Fitting an antibody to the sheet and helix of an ACT domain

This site asks a binder to cover two kinds of chemistry at once. Its strands mix greasy and aromatic side chains with charged ones, while the adjoining helix and loop offer more charges and polar backbone groups. Covering the nonpolar surface is useful, but any polar group buried along the way needs a partner to replace the water it loses.

The target is an ACT domain-containing protein from Thermoproteota: MAAQGIGIYVIEVSAFNGMDAIMRLSNMARRAKLEYRNISASFDGRVVRMRIEAVGEEKEVRWLAAKMERMPEVYAVAAKRLS

The starting binder is an antibody Fv: VH: QVQLQESGPGLVKPSETLSLTCTVSGGSISSGKDFWGWIRQPPGKGLEWIGSISHRGYTAYNPSLKSRVTISVDTSKNQFSLKMNSMTAADTAVYYCARAVLELIPGPPLRFDHAFAYWGQGTLVTVSS VL: QSALTQPPSVSGAPGQRVAISCTGSSATIGDFNPVHWYQQLPRTAPKLLIYGNSNRPSGVPDRFSGSQSGTSASLVITGLQPEDEADYFCQSSEGLGLIQVFGTGTKVTVL

Predicted starting complex, target first:
Amino acid sequence: MAAQGIGIYVIEVSAFNGMDAIMRLSNMARRAKLEYRNISASFDGRVVRMRIEAVGEEKEVRWLAAKMERMPEVYAVAAKRLS
Amino acid sequence: QVQLQESGPGLVKPSETLSLTCTVSGGSISSGKDFWGWIRQPPGKGLEWIGSISHRGYTAYNPSLKSRVTISVDTSKNQFSLKMNSMTAADTAVYYCARAVLELIPGPPLRFDHAFAYWGQGTLVTVSS
Amino acid sequence: QSALTQPPSVSGAPGQRVAISCTGSSATIGDFNPVHWYQQLPRTAPKLLIYGNSNRPSGVPDRFSGSQSGTSASLVITGLQPEDEADYFCQSSEGLGLIQVFGTGTKVTVL
Repeated sequence: MAAQGIGIYVIEVSAFNGMDAIMRLSNMARRAKLEYRNISASFDGRVVRMRIEAVGEEKEVRWLAAKMERMPEVYAVAAKRLS
Repeated sequence: QVQLQESGPGLVKPSETLSLTCTVSGGSISSGKDFWGWIRQPPGKGLEWIGSISHRGYTAYNPSLKSRVTISVDTSKNQFSLKMNSMTAADTAVYYCARAVLELIPGPPLRFDHAFAYWGQGTLVTVSS
Repeated sequence: QSALTQPPSVSGAPGQRVAISCTGSSATIGDFNPVHWYQQLPRTAPKLLIYGNSNRPSGVPDRFSGSQSGTSASLVITGLQPEDEADYFCQSSEGLGLIQVFGTGTKVTVL
């Protein structure tokens, strides 16, 4: 088995509808097959940016990012691998 | 293939309100999660983002214009609109409507917000007595 | 609102390389404030040329490339062609990605 599938990732997602968005994004994260190191959020009025540090496979990070991207309140999703 | 077309008056008097409409064809405003934007360009000058709206009515505006701008969407007509109050000569510009998409990039994941992939042809609005 | 600064003009002979800078700040350019680039030919609407710092939409030649480092981004055109004579604009965001900001624009002249 190749070990290169497991990495440390940062996902940032920005959304309208602040606290409701956090609740739904957190539920999507709970369903993903990832281990979380840190989750934080910052607010500016009714918008929120949620930052997630996760350990797992790239394919699971891509699945989670794609799921978040489909949420109507989300206007930005980005993910990157920490080395 | 999504197409956008601006419509509205080409001439506006000082202090009056500009009203423009963007008609979307070849796709539905409500079928995706794109953002629909207005961008202007004074003759011979650069691009200025005015604001964007989602199909659910979430709006974002350029802070320097926010006090006099309203963007709205009518999904039943597949249109979105710009109203800009208190027009002055400095507001003379080509006004574009555009569609911003959020795309998943192949490979290591890196995502984008508001890359305007589709533009209307633009309409010149002149503010003159 | 913050500005993205570009040189007003750059020029090169056919076949040469030109580079266009887009200078921002920590509020406008970084890992999670990707930069997009647009080409605007005379009397036409802008066309998306590069998105997400370095990705080309279908139909954009590979002689166009983009990169980002620190609070700056760069568009590079190699093998410069006469049809590349146009205005080029960068774009990024601020305010948690909510506010869109265009660069000041660069005119590319092919000598």

Numbering runs sequentially along each chain, without an antibody numbering scheme. Binder residues are marked heavy or light, and unmarked residues belong to the target. All structures and outcomes here are a model's predictions, not laboratory measurements. Each design is built on and compared with the best so far, called the template.

The first design is heavy F35R/L102R, and predicted binding is improved. Heavy Phe35 lay against Phe16 and Tyr75, whereas heavy Arg35 hydrogen bonds to the backbone of Pro72 and Val74. Heavy Arg102 keeps the leucine's contact with Glu69, adding a salt bridge to it and hydrogen bonds to the Glu69 and Val74 backbone. The pose shifts, and heavy Lys33 loses some backbone bonds. Carbonyls around a helix end plausibly suit cationic donors, though neither arginine can take sole credit. This becomes the template.

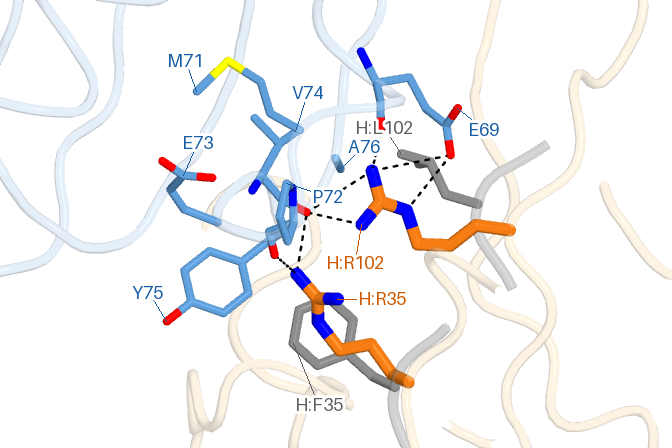
Heavy F35R/L102R near Glu69, Pro72, Val74 and Tyr75, with old side chains gray, new ones orange and target residues blue. Only one of the repeated predictions is pictured each time, with dashes for its possible hydrogen bonds; some don't hold up in repeat predictions, and the text doesn't count them.

With heavy R56I and light D31N, predicted binding is greatly reduced. Heavy Arg56 rested on Pro72, and light Asp31 formed a salt bridge with Lys80, which neutral asparagine cannot reproduce. The model finds no convincing pose, so either loss could be responsible.

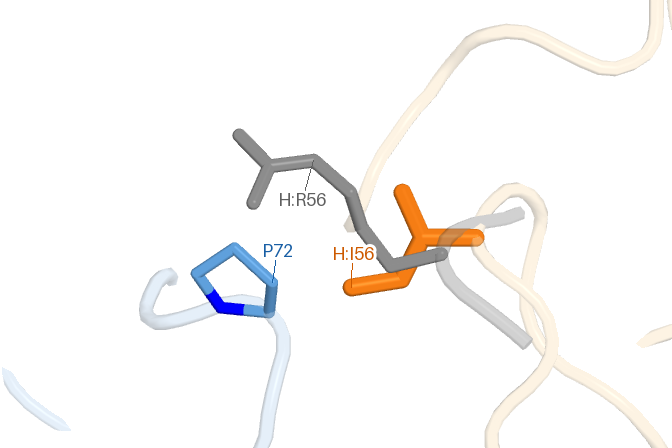
Heavy R56I beside Pro72.

Light D31N/L98G also sharply reduces predicted binding and leaves the pose uncertain. Besides losing the charge opposite Lys80, it removes the leucine covering Val47 and Tyr75. Light D31N is a suspect in both designs containing it, but is never tested alone.

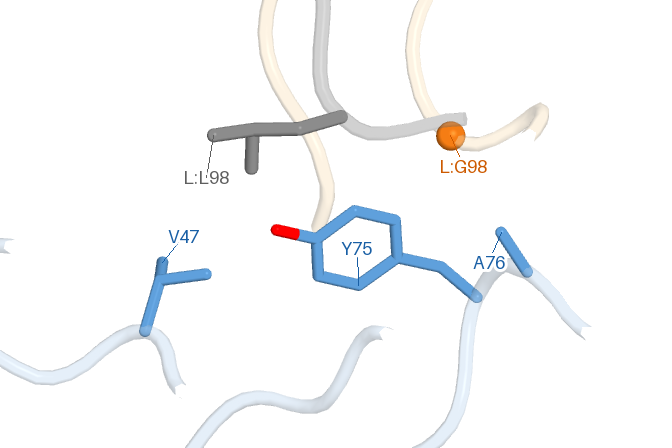
Light L98G with Val47, Tyr75 and Ala76.

Next comes heavy L110M with light L96A, for which predicted binding is reduced. Light Leu96 spanned Glu12, Val13, Ser14, Arg49 and Ala76, its backbone hydrogen bonding to Ser14; alanine reaches only Arg49. Heavy Met110 keeps the backbone bond to Ala79 and the contact with Arg62, but stops packing against Ala79. Thinner coverage of the sheet is a likely cost.

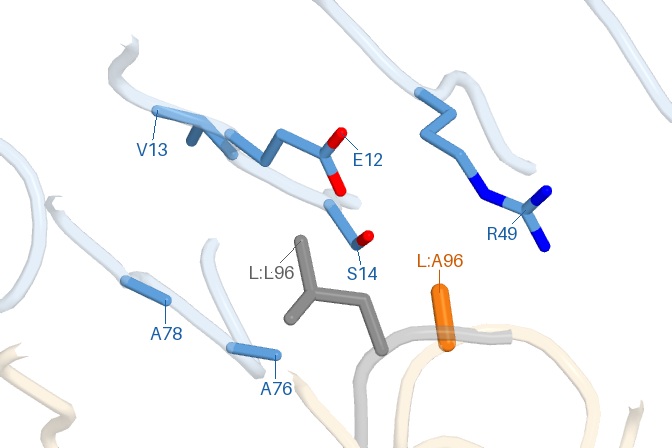
Light L96A with Glu12, Val13, Ser14, Arg49 and Ala76.

Heavy R102I/L110I reduces predicted binding, and no reliable pose emerges. Heavy Ile102 cannot make the arginine's polar contacts around Glu69, while heavy Ile110 branches right beside the backbone that paired with Ala79. These effects cannot be separated.

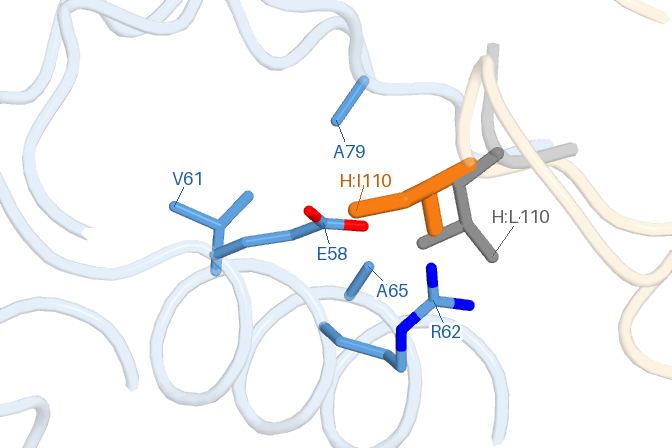
Heavy L110I with Arg62, Ala65 and Ala79.

For light F32Y/L98I, predicted binding is reduced. Light Tyr32 touches Glu12, Ala78 and Lys80 just as phenylalanine did, and light Ile98 keeps Tyr75 while trading Val47 for Ser14. Giving up a hydrophobic partner may matter, but such small contact changes do not clearly explain the result.

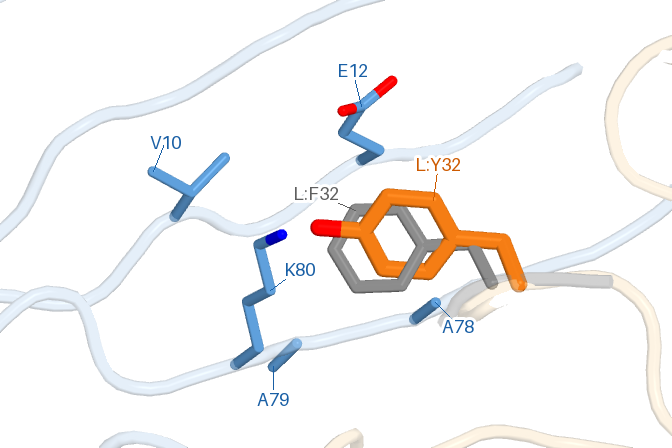
Light F32Y with Val10, Glu12, Ala78 and Lys80.

The single replacement light G97S reduces predicted binding. The glycine only grazed Ser14, Tyr75 and Ala76, yet with serine the model cannot settle on a pose. The loop may need a backbone shape that glycine adopts easily, or lack room for a side chain.

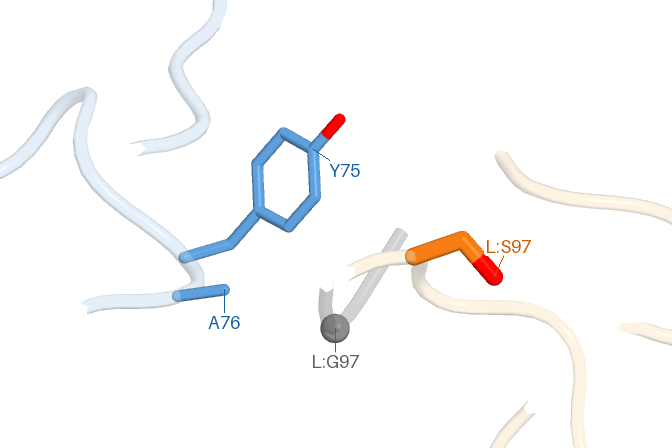
Light G97S beside Tyr75 and Ala76.

Combining heavy Y58K with light G95S leaves predicted binding greatly reduced, with no dependable pose. Heavy Tyr58 lay against Phe16, Pro72 and Glu73, and lysine lacks its broad, flat face. Light Gly95 had only marginal contact with Ser14 and Arg49, though serine could disturb its loop.

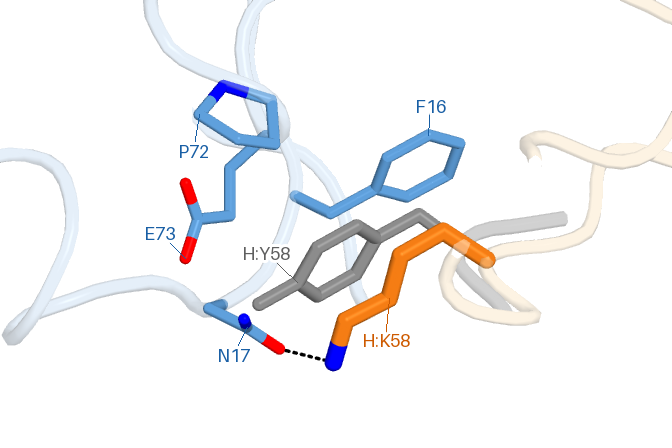
Heavy Y58K with Phe16, Asn17, Pro72 and Glu73.

Predicted binding for heavy Y58N/R111G is greatly reduced as well, and the placement is again unresolved. The ring at heavy 58 gives way to a short polar group, and glycine removes the side chain resting on Ala78. Both designs lacking the ring fare badly, which suggests it matters, although each carries a second replacement.

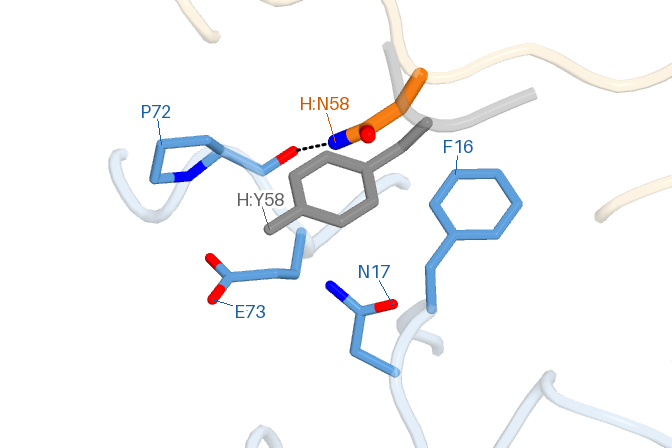
Heavy Y58N with Phe16, Asn17, Pro72 and Glu73.

Light G95I/L96F gives reduced predicted binding. Light Phe96 retains the leucine's contacts and adds Ala78, while light Ile95 finds no consistent partner. The contacts do not account for the decline; the added bulk might strain the loop.

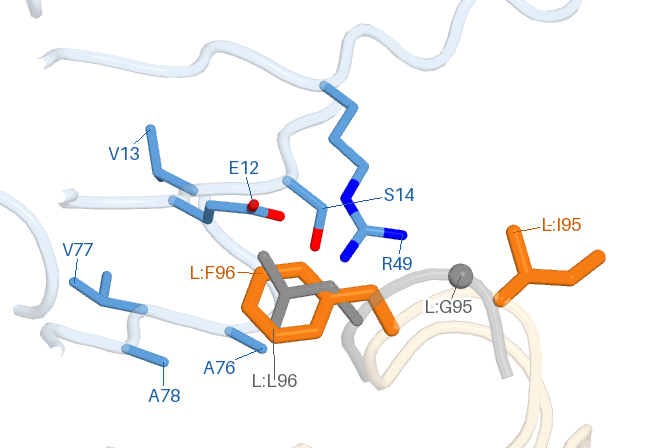
Light G95I/L96F with Glu12, Ser14, Arg49 and Ala78.

With light L96Y alone, predicted binding is greatly reduced. The leucine's seat between Glu12, Ser14, Arg49 and Ala76 gives way to an undetermined pose. A long, rigid ring tipped with a hydroxyl probably fits this spot poorly.

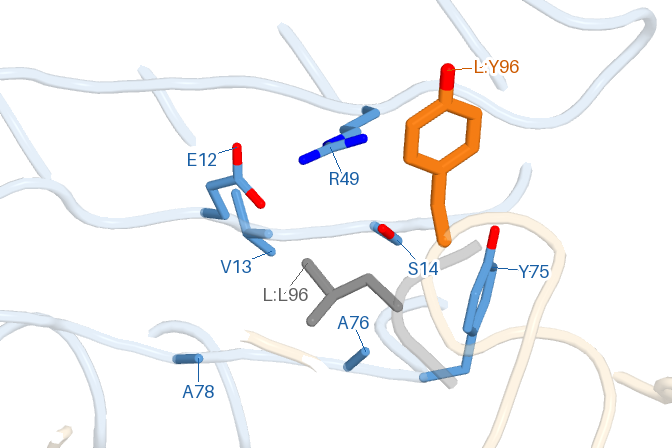
Light L96Y with Glu12, Ser14, Arg49 and Ala76.

Light L96Y/L98T reduces predicted binding, though less severely than the tyrosine alone. Threonine puts a smaller, more polar group where leucine met Val47 and Tyr75. Neither design has a trustworthy pose, so the contacts cannot explain their difference.

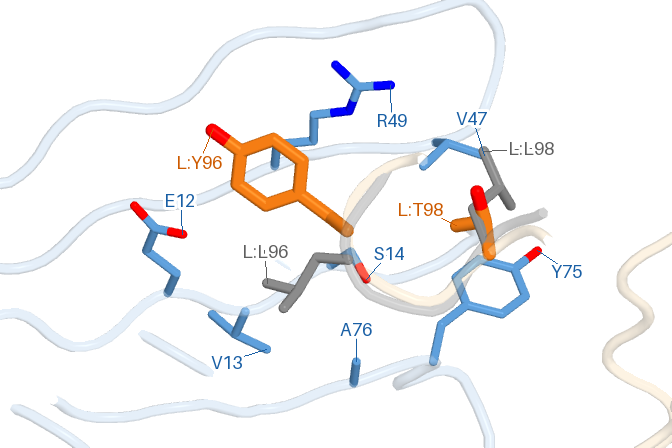
Light L96Y/L98T with Ser14, Val47, Arg49 and Tyr75.

Heavy P109V improves predicted binding and becomes the template. Proline and valine both touch Lys80, so the contacts offer no explanation. Releasing proline's backbone constraint may let the loop sit more comfortably along the strand.

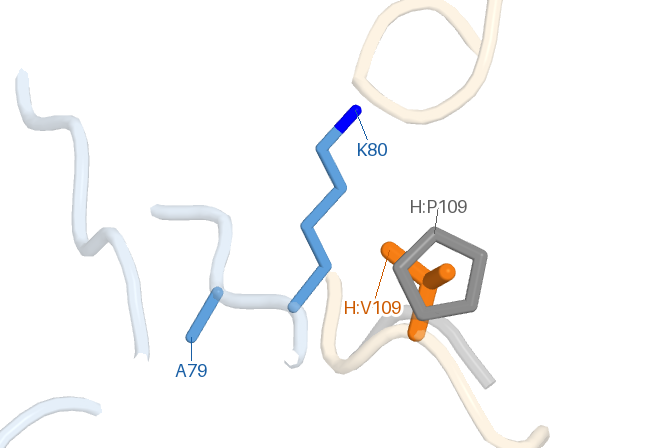
Heavy P109V beside Ala79 and Lys80.

With heavy A60V/L110F, predicted binding is improved. Heavy Val60 packs against Tyr75, which alanine only brushed. Heavy Phe110 keeps the backbone bond to Ala79 but exchanges leucine's Arg62 contact for Ala65, Ala66, Glu69 and Val77. The small helix alanines seem to leave room for a ring between helix and strand. Heavy Lys33 also gains bonds to the Glu69, Met71 and Val74 backbone. The two replacements enter the template together, their shares unknown.

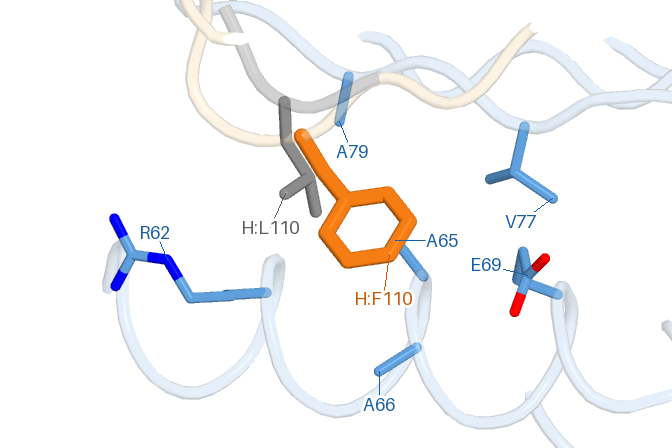
Heavy L110F with Arg62, Ala65, Ala66, Glu69, Val77 and Ala79.

Light L96P greatly reduces predicted binding, leaving no credible pose. Leucine covered Glu12, Val13, Ser14 and Ala76, with a backbone hydrogen bond to Ser14. Proline has less reach, no amide hydrogen and a restricted backbone, any of which could spoil that arrangement.

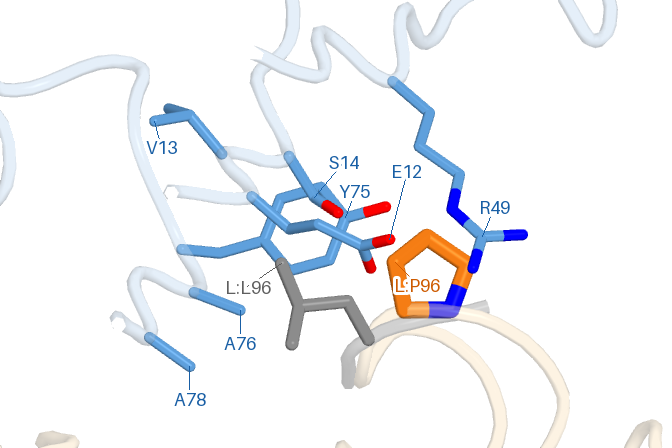
Light L96P with Glu12, Val13, Ser14 and Ala76.

For heavy R102P/R111L, predicted binding is improved. Heavy Pro102 gives up the Glu69 salt bridge and has no lasting target contact, and heavy Leu111 only skims Val77 and Ala78. Heavy Arg35 moves its backbone bond from Val74 to Tyr75, and heavy Phe112 loses one to Val77. Direct contacts do not explain the gain; a stiffer loop or less crowded positive charge might. This is the new template, so the salt bridge appears dispensable here.

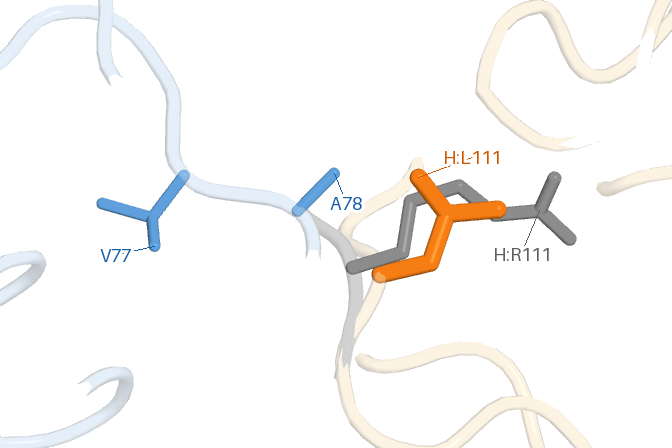
Heavy R111L beside Val77 and Ala78.

Heavy R35F/V60A restores two starting residues, and predicted binding is greatly reduced. Heavy Phe35 packs on Phe16 and Tyr75 but cannot supply arginine's hydrogen bonds to the Tyr75 backbone and side chain, while heavy Ala60 falls away from that ring. The pose shifts, and heavy Val109 loses Tyr9, Glu58 and Arg62. Together, the two positions appear to anchor the binder at Tyr75, and the template stays as it was.

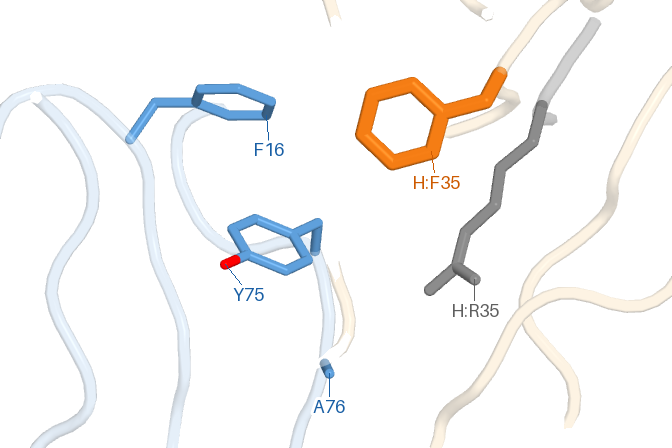
Heavy R35F with Phe16, Tyr75 and Ala76.

The best design is therefore heavy F35R/A60V/L102P/P109V/L110F/R111L with the original light chain. Its interface is confidently modelled, and its predicted binding is greatly improved over the start.

Its sequence is: VH: QVQLQESGPGLVKPSETLSLTCTVSGGSISSGKDRWGWIRQPPGKGLEWIGSISHRGYTVYNPSLKSRVTISVDTSKNQFSLKMNSMTAADTAVYYCARAVPELIPGPVFLFDHAFAYWGQGTLVTVSS VL: QSALTQPPSVSGAPGQRVAISCTGSSATIGDFNPVHWYQQLPRTAPKLLIYGNSNRPSGVPDRFSGSQSGTSASLVITGLQPEDEADYFCQSSEGLGLIQVFGTGTKVTVL

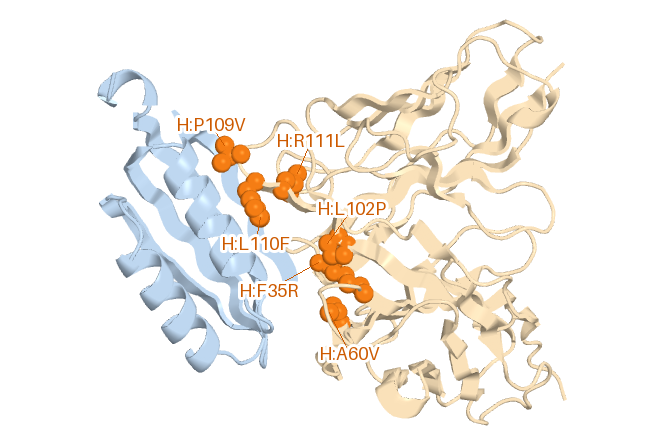
The final complex, with the target pale blue, the binder pale orange and side chains that differ from the start as orange spheres.

On the heavy chain, the predictions favor cationic donors at Lys33 and Arg35, facing the backbone from Glu69 to Tyr75, with Val60 against the Tyr75 ring and aromatic Tyr58 over Phe16 and Glu73. Heavy 109 favors valine over proline, and heavy 110 suits a phenylalanine that lies on Ala65, Ala66 and Val77 while its backbone pairs with Ala79. Heavy 102 and 111 need not be charged.

On the light chain, they favor keeping Leu96, Gly97 and Leu98 against the sheet around Ser14, Val47 and Tyr75, with Phe32 over Val10 and Ala78 and acidic Asp31 opposite Lys80. The clearest things to avoid are tyrosine or proline at light 96 and serine at light 97, each tested alone. Paired replacements also caution against enlarging light Gly95, neutralizing light Asp31 or removing the ring of heavy Tyr58.